Student: The target is a bacterial tRNA-specific adenosine deaminase, with this sequence: MNQHEDYMRLALELAAEARSAGEVPVGALLTLDGRIVGRGRNRSVGDVDPTAHAEVVALRDAARNIGNYRLVGSTMYCTVEPCLMCLGAMIHARVQTVVFGAHDPKAGGTSKLEALREAGTQFNHRFVVIGGVLSEPASEMLVDFFRERREEAEPAACAVHRGA

The starting design is a 66-residue minibinder: SIEEARERERKQLREEIADHSSEMAGSGRAYEELKDKDPEMAQQYKAAYDDAAEFKAELEERLAGL

The two are predicted to dock like this:
Amino acid sequence: MNQHEDYMRLALELAAEARSAGEVPVGALLTLDGRIVGRGRNRSVGDVDPTAHAEVVALRDAARNIGNYRLVGSTMYCTVEPCLMCLGAMIHARVQTVVFGAHDPKAGGTSKLEALREAGTQFNHRFVVIGGVLSEPASEMLVDFFRERREEAEPAACAVHRGA
Amino acid sequence: SIEEARERERKQLREEIADHSSEMAGSGRAYEELKDKDPEMAQQYKAAYDDAAEFKAELEERLAGL
């Protein structure tokens, strides 16, 4: 069984938790030396925090658990392609490998970051990117979530979730 | 003071150099693990190794000038 798929399956469980909490269903986890060191799910609505993406939550969890904000050699697993903000956070954390599930053509940052590098922009850290791991189940969860939100006619995307 | 500022800069440079050394060790291990199994992926880790080595060399030159 593919180890990346195993960890992505666990990240999908975190995504399902986010969905149950009324959040966009994105889950993330970090591994280091074959162990899970951090976990996160999207919390932007519940925490009223535009930066509370699954990846940032997982990075904060891992840094606290390890006692160091530099997570050299770690692998990030995220169910959806990380945005530029989250990729920037991973540069600061020195994440070695980024594994993601579903591509995000609008908000996804991996092709944007690569385009900056190709244009000559220098970053002081480079990670390897592997996309498409369990992409179909990750995509299905997102599609189902946004379909349900359109049918519920929720207010602006920043609105506090008020469901019981 | 000027000397206190220089010492802070030296300390920061040493920390950054150590970070790049650790990055090289991790990417180098990944390269060695993959080079016969998945050469295309191994080359991505080689590129990460090479980038870290270049930054490290630049920082070492800066440190030597302090």
């Amino acid at each position: 069984m593919n180890q990346h798929e195993d960890y992505m399956r666990l990240a999908l469980e975190l995504a399902a938790e986010a969905r149950s909490a009324g959040e966009v269903p994105v889950g993330a986890l970090l591994t280091l030396d074959g162990r899970i060191v951090g976990r996160g799910r999207n919390r932007s609505v519940g925490d009223v925090d535009p930066t509370a993406h699954a990846e940032v939550v997982a990075l904060r969890d891992a840094a606290r658990n390890i006692g160091n904000y530099r997570l050299v050699g770690s692998t990030m697993y995220c169910t959806v392609e990380p945005c530029l903000m989250c990729l920037g956070a991973m540069i600061h954390a020195r994440v070695q490998t980024v594994v993601f599930g579903a591509h995000d053509p609008k908000a996804g940052g991996t092709s944007k970051l690569e385009a900056l590098r190709e244009a000559g922009t220098q970053f002081n850290h480079r990670f390897v990117v592997i996309g498409g791991v369990l992409s179909e189940p990750a995509s299905e969860m997102l599609v189902d979530f946004f379909r349900e939100r359109r049918e519920e006619a929720e207010p602006a995307a920043c609105a506090v979730h008020r469901g019981a | 003071s000027i000397e206190e500022a220089r010492e802070r800069e030296r300390k920061q440079l040493r920390e950054e150099i150590a970070d790049h050394s650790s990055e090289m060790a991790g990417s180098g291990r990944a390269y060695e693990e993959l080079k016969d199994k998945d050469p295309e992926m191994a080359q991505q880790y080689k590129a990460a190794y090479d980038d870290a080595a270049e930054f490290k060399a630049e920082l070492e030159e800066r440190l030597a000038g302090l």

How does it sit?

Tutor: It presents two helices to the target. All structures and binding effects here are predictions, with no binder made or tested.

On the first helix, D19 forms a salt bridge with target R70, and S22 rests against target V72. E23 pairs with target R94 and both packs against and hydrogen-bonds to target H125.

On the second helix, M41 and Q44 meet the target's strand residues I130 and V128, respectively. Y45 lies against target Q96 and V128 and hydrogen-bonds to T97. A47, A48 and D51 gather around target R126, with D51 making a salt bridge, and F55 covers target loop residues F123 and N124.

Student: With this design as the reference, what happens to a candidate carrying Q44S, Y45R and E54G?

Tutor: Computed binding goes down sharply, and no reliable pose emerges. Serine shortens the side chain facing target V128, arginine replaces a packed ring with a flexible charge, and glycine may weaken the helix where E54 grazed target Q122. Any of these could contribute.

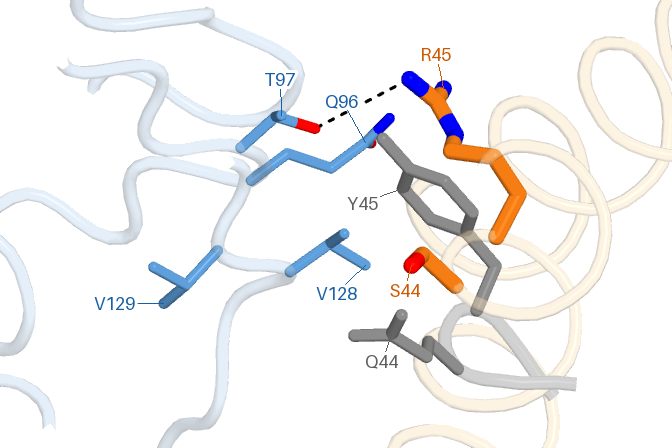
Y45R and Q44S near target Q96, T97, V128 and V129, with old side chains gray, new ones orange and target residues blue. Dashes in these pictures mark polar contacts in a single prediction; a bond that most other predictions lack is treated as absent in the text.

Student: What about Y45I alone?

Tutor: It is far inferior by the score, with no dependable placement. Isoleucine is hydrophobic, but probably cannot reproduce tyrosine's broad face against target Q96 and V128, and it has no hydroxyl to offer T97.

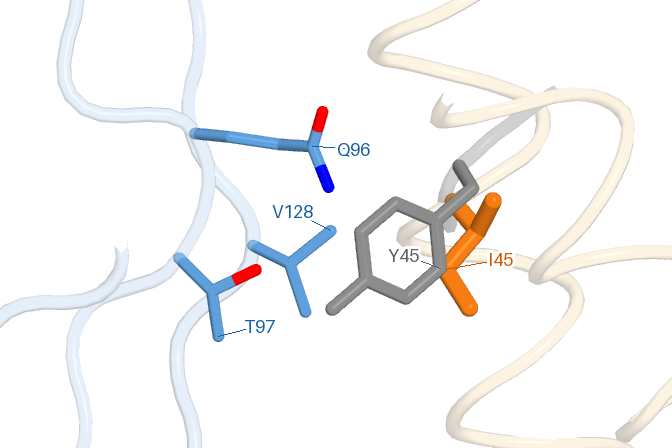
Y45I beside target Q96, T97 and V128.

Student: And Q44D, A48V and D51Q together?

Tutor: Computed binding goes down. D44 still meets target V128, and V48 adds F127 to its contact with R126. Q51 hydrogen-bonds to the target's F123 backbone but gives up the R126 salt bridge. Losing that charge pair may matter, though the substitutions cannot be separated.

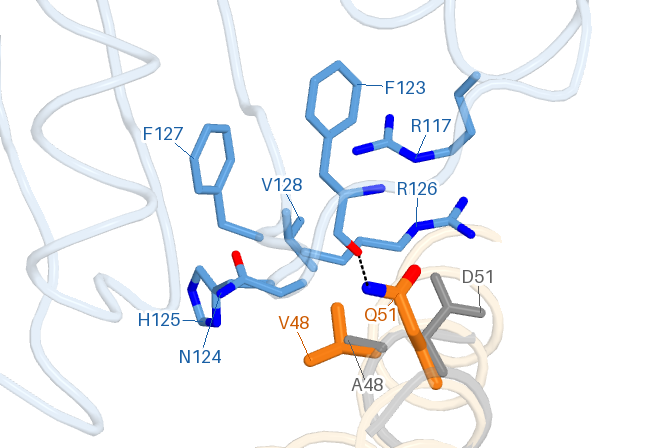
D51Q and A48V near target F123, R126 and F127.

Student: How does S27N fare?

Tutor: It is superior by the score and becomes the reference. Serine, on the first helix, only brushed target Q96. The longer asparagine hydrogen-bonds to it, and that pairing of amides probably explains the gain.

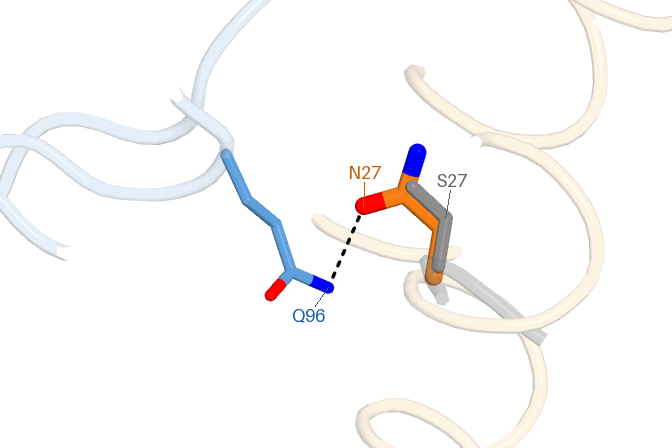
S27N beside target Q96.

Student: What does D19E do on that background?

Tutor: Computed binding is essentially unchanged, so the reference stays. Glutamate keeps the salt bridge to target R70, packs against it and reaches R94 as well. The extra contacts bring no clear predicted benefit.

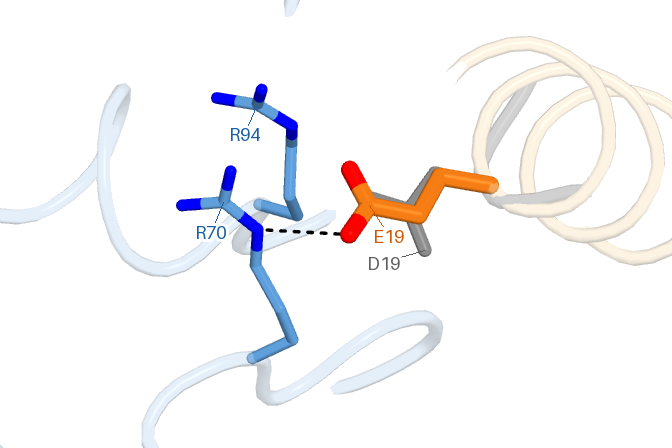
D19E with target R70 and R94.

Student: Suppose the candidate has D51L and F55L.

Tutor: Computed binding goes down a long way, and the binder adopts a different pose. L51 lies against target V128 instead of pairing with R126, while L55 moves from F123 and N124 to R126. Removing both the charge and the ring seems to undo the original fit.

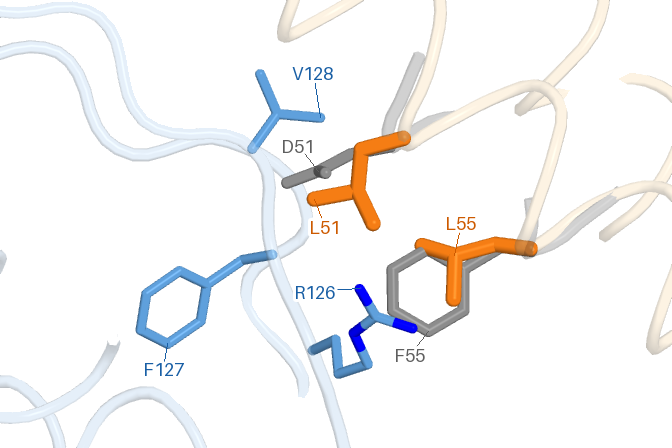
D51L and F55L near target R126, F127 and V128, with the old binder laid onto the new pose.

Student: What about Y45I now that N27 is present?

Tutor: Again the candidate is far inferior by the score, and its position is uncertain. The N27 hydrogen bond apparently cannot compensate for what tyrosine supplies at target Q96, T97 and V128.

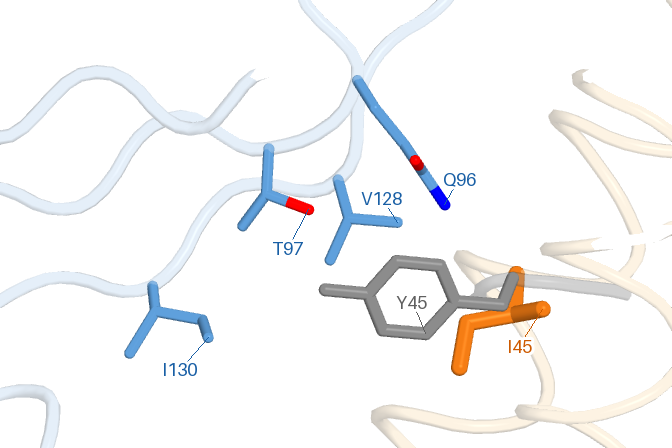
Y45I near target Q96, T97, V128 and I130.

Student: And Q44L with E58T?

Tutor: There is a large drop in computed binding. Leucine packs against target V128 as glutamine did, and neither residue at binder position 58 touches the target consistently. The contacts do not explain this result.

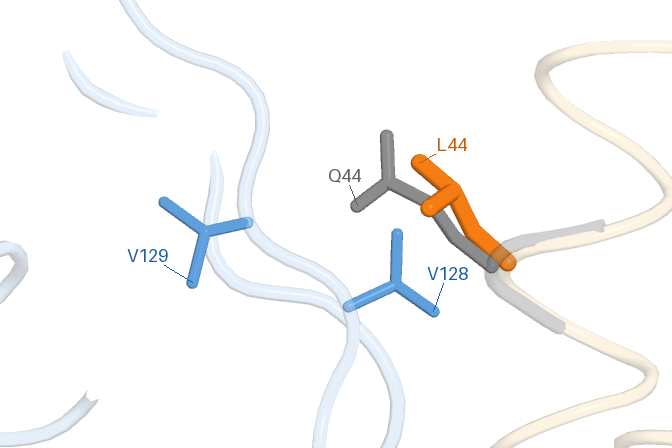
Q44L beside target V128 and V129.

Student: How does Y45D compare with the reference?

Tutor: By the score it is greatly inferior, and no convincing pose is found. Aspartate can accept hydrogen bonds, but it is short and charged, probably a poor replacement for a ring lying against target V128.

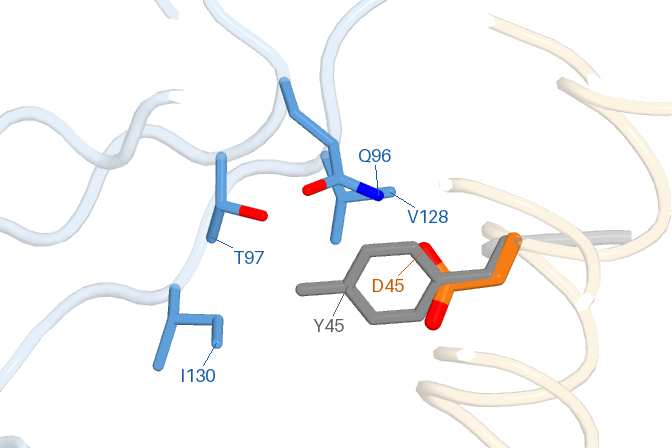
Y45D near target Q96, T97 and V128, with the variant laid onto the earlier design's pose.

Student: What of N27D, A30L and Y45F?

Tutor: Computed binding goes down steeply. D27 still hydrogen-bonds to target Q96, and L30, like alanine, only skims it. F45 keeps the packing on target Q96 and V128 but loses the hydrogen bond to T97. That loss and the new charge are both suspects.

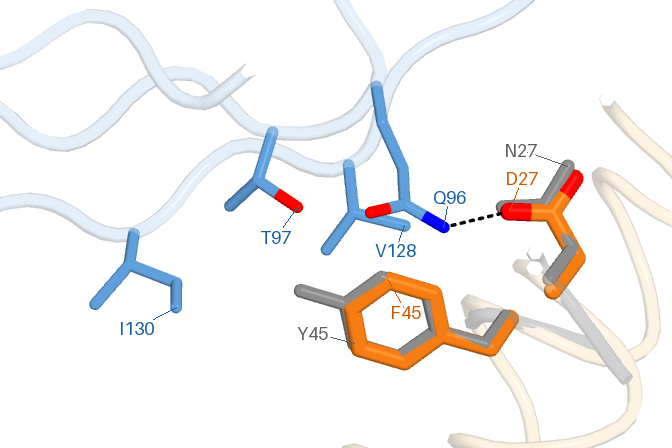
Y45F and N27D near target Q96, T97 and V128.

Student: And Y45F by itself?

Tutor: It is inferior by the score, though less severely. The ring stays on target V128, but the T97 hydrogen bond and Q96 packing disappear. Alongside isoleucine and aspartate, this suggests that the ring holds the pose and the hydroxyl improves the fit.

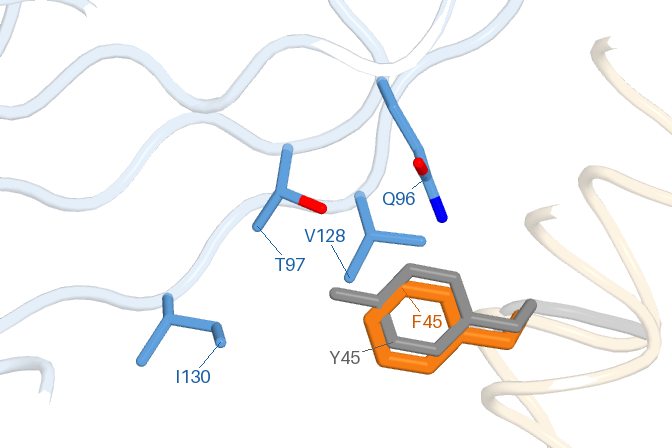
Y45F near target Q96, T97, V128 and I130.

Student: What happens with H20Y and E23W?

Tutor: Computed binding goes down heavily, leaving no trustworthy pose. H20 had only light contact with target R94 and N124, whereas E23 engaged R94 and H125. Larger aromatic side chains may crowd these target loops, but neither substitution can be singled out.

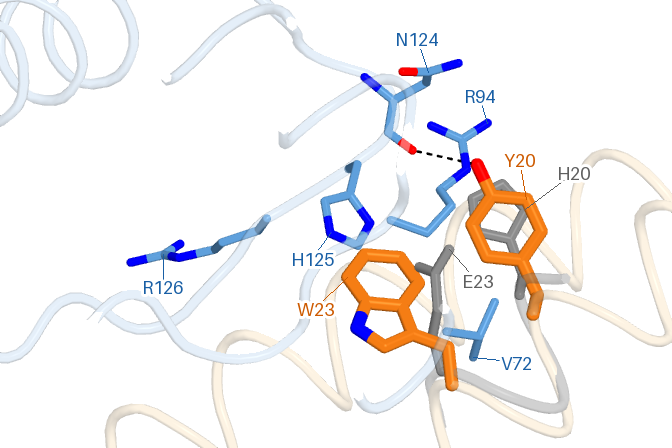
E23W and H20Y near target V72, R94, N124 and H125.

Student: What does N27D do alone?

Tutor: Computed binding goes down, although the hydrogen bond to target Q96 survives. Aspartate resembles asparagine in shape, so a neutral amide probably suits this spot better than a charge that is costly to remove from water.

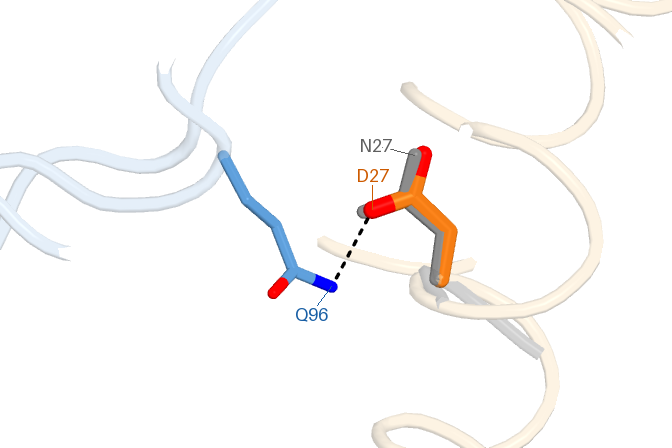
N27D beside target Q96.

Student: How about E23K, F55Y and E58D?

Tutor: That candidate is much inferior by the score and cannot be placed reliably. Lysine reverses the charge that paired with target R94, and tyrosine adds a hydroxyl to the ring beside target F123 and N124. Either could interfere, while E58 had no regular contact to lose.

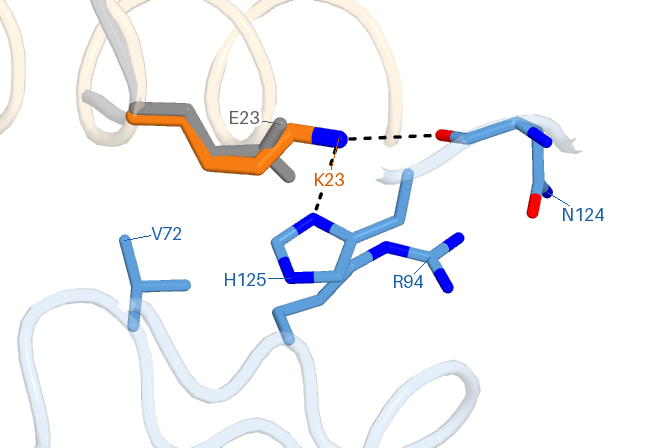
E23K near target V72, R94, N124 and H125.

Student: And H20K with G26N?

Tutor: Computed binding goes up, making this the reference. K20 hydrogen-bonds to the backbone of target N124, which histidine hardly reached. N26 retains glycine's backbone hydrogen bond to target Q96, and D19 gains packing on target V72.

The gain comes even though K20 lies near the similarly charged target R94 and E23 loses its salt bridge there. The new hydrogen bond may help, as may replacing a flexible glycine within a helix.

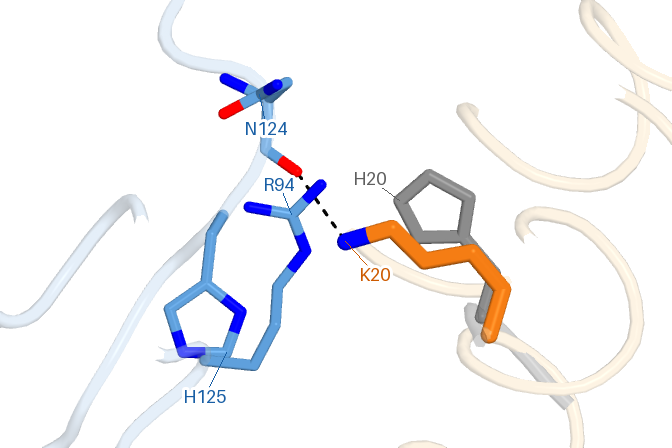
H20K near target R94, N124 and H125.

Student: What does D19E do in this setting?

Tutor: Computed binding again holds about level, and the reference is unchanged. E19 keeps its target R70 and V72 contacts and adds R94, with which E23 also pairs again. However, binder E15 loses a salt bridge to target R70, and E23 stops packing on H125. These changes may cancel out.

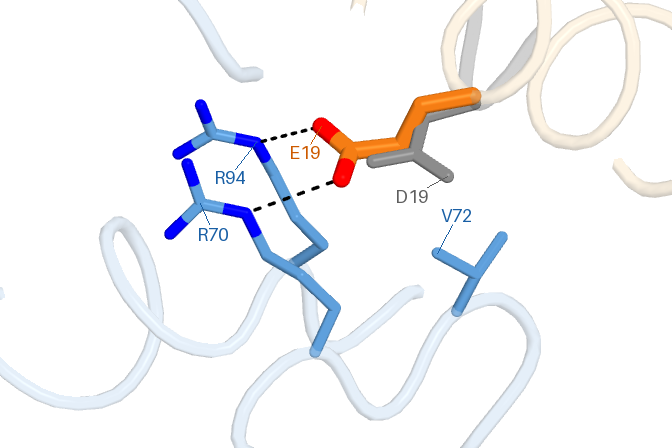
D19E with target R70, V72 and R94.

Student: What if D19E comes with E23I and N26L?

Tutor: This candidate is superior by the score and takes over as the reference. E19 bridges target R70 and R94. I23 packs against target H125 without glutamate's hydrogen bond, and L26 adds packing on target V72 while keeping the backbone bond to Q96. Binder E15 and D51 lose their salt bridges to target R70 and R126, respectively.

Since D19E alone changed little, the hydrophobic substitutions probably contribute, perhaps with E19 serving R94 in place of E23.

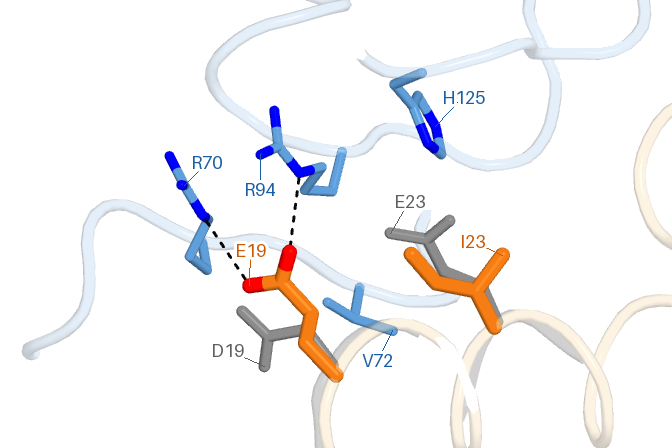
D19E and E23I near target R70, V72, R94 and H125.

Student: How do E19D, I23E and Q44R fare together?

Tutor: Computed binding goes down. D19 retains only its salt bridge to target R70, and E23 regains the H125 hydrogen bond. R44 stays on target V128 and hydrogen-bonds to the V129 backbone, while D51 pairs with target R126 again. These polar gains may not offset losing E19's reach and I23's hydrophobic surface, although R44 could also carry a cost.

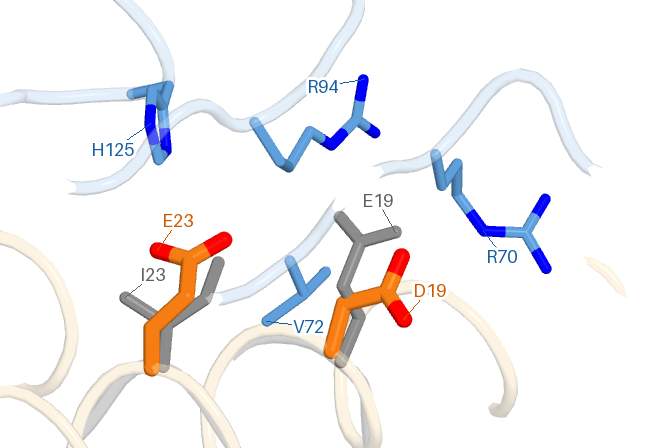
E19D and I23E near target R70, V72, R94 and H125.

Student: And F55L alone?

Tutor: It is inferior by the score, by a wide margin, and no stable placement is predicted. F55 rests against target N124 in the reference. Leucine is also hydrophobic, so the loss suggests that the ring's size and flat shape matter.

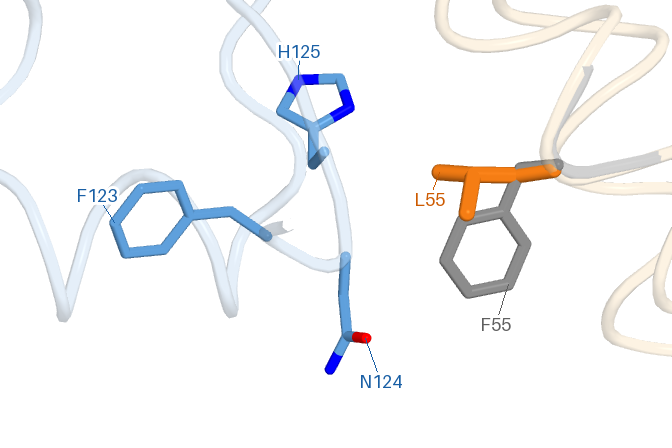
F55L near target F123, N124 and H125, with the variant laid onto the earlier design's pose.

Student: Which design comes out best overall?

Tutor: The one carrying D19E, H20K, E23I, G26L and S27N relative to the start. It is far superior to the start by the score, with a confidently predicted interface. Its sequence is: SIEEARERERKQLREEIAEKSSIMALNGRAYEELKDKDPEMAQQYKAAYDDAAEFKAELEERLAGL

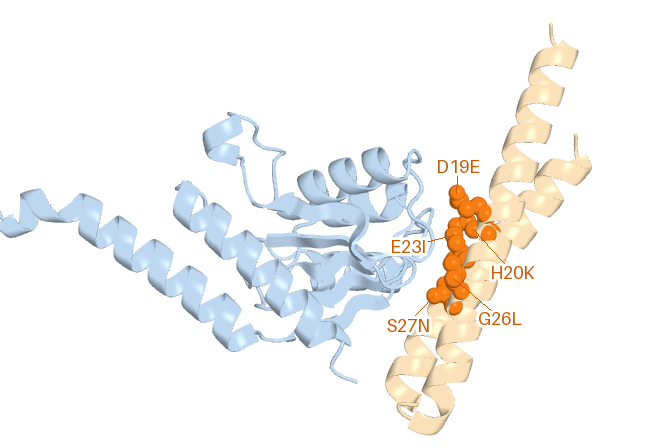
The final complex, with the target pale blue, the binder pale orange and side chains that differ from the start as orange spheres.

Student: So what does this target want from a binder?

Tutor: On the second helix, the predictions favor tyrosine at 45, packing on target Q96 and V128 and hydrogen-bonding to T97, and phenylalanine at 55 against target N124. M41, Q44 and D51 remain against target I130, V128 and R126, though their individual importance is not isolated.

On the first helix, they favor neutral asparagine at 27 for target Q96. An acid at 19 pairs with target R70, with glutamate also reaching R94 but offering no clear gain alone. Lysine at 20 for the target's N124 backbone, isoleucine at 23 for H125 and leucine at 26 for V72 are supported only in combinations.

The predictions argue against losing either aromatic ring, removing the Y45 hydroxyl or putting aspartate at 27. Tryptophan or lysine at 23 and replacements at 44 or 51 also warrant caution, though they appear only alongside other substitutions. Extra salt bridges and hydrogen bonds do not by themselves ensure stronger predicted binding.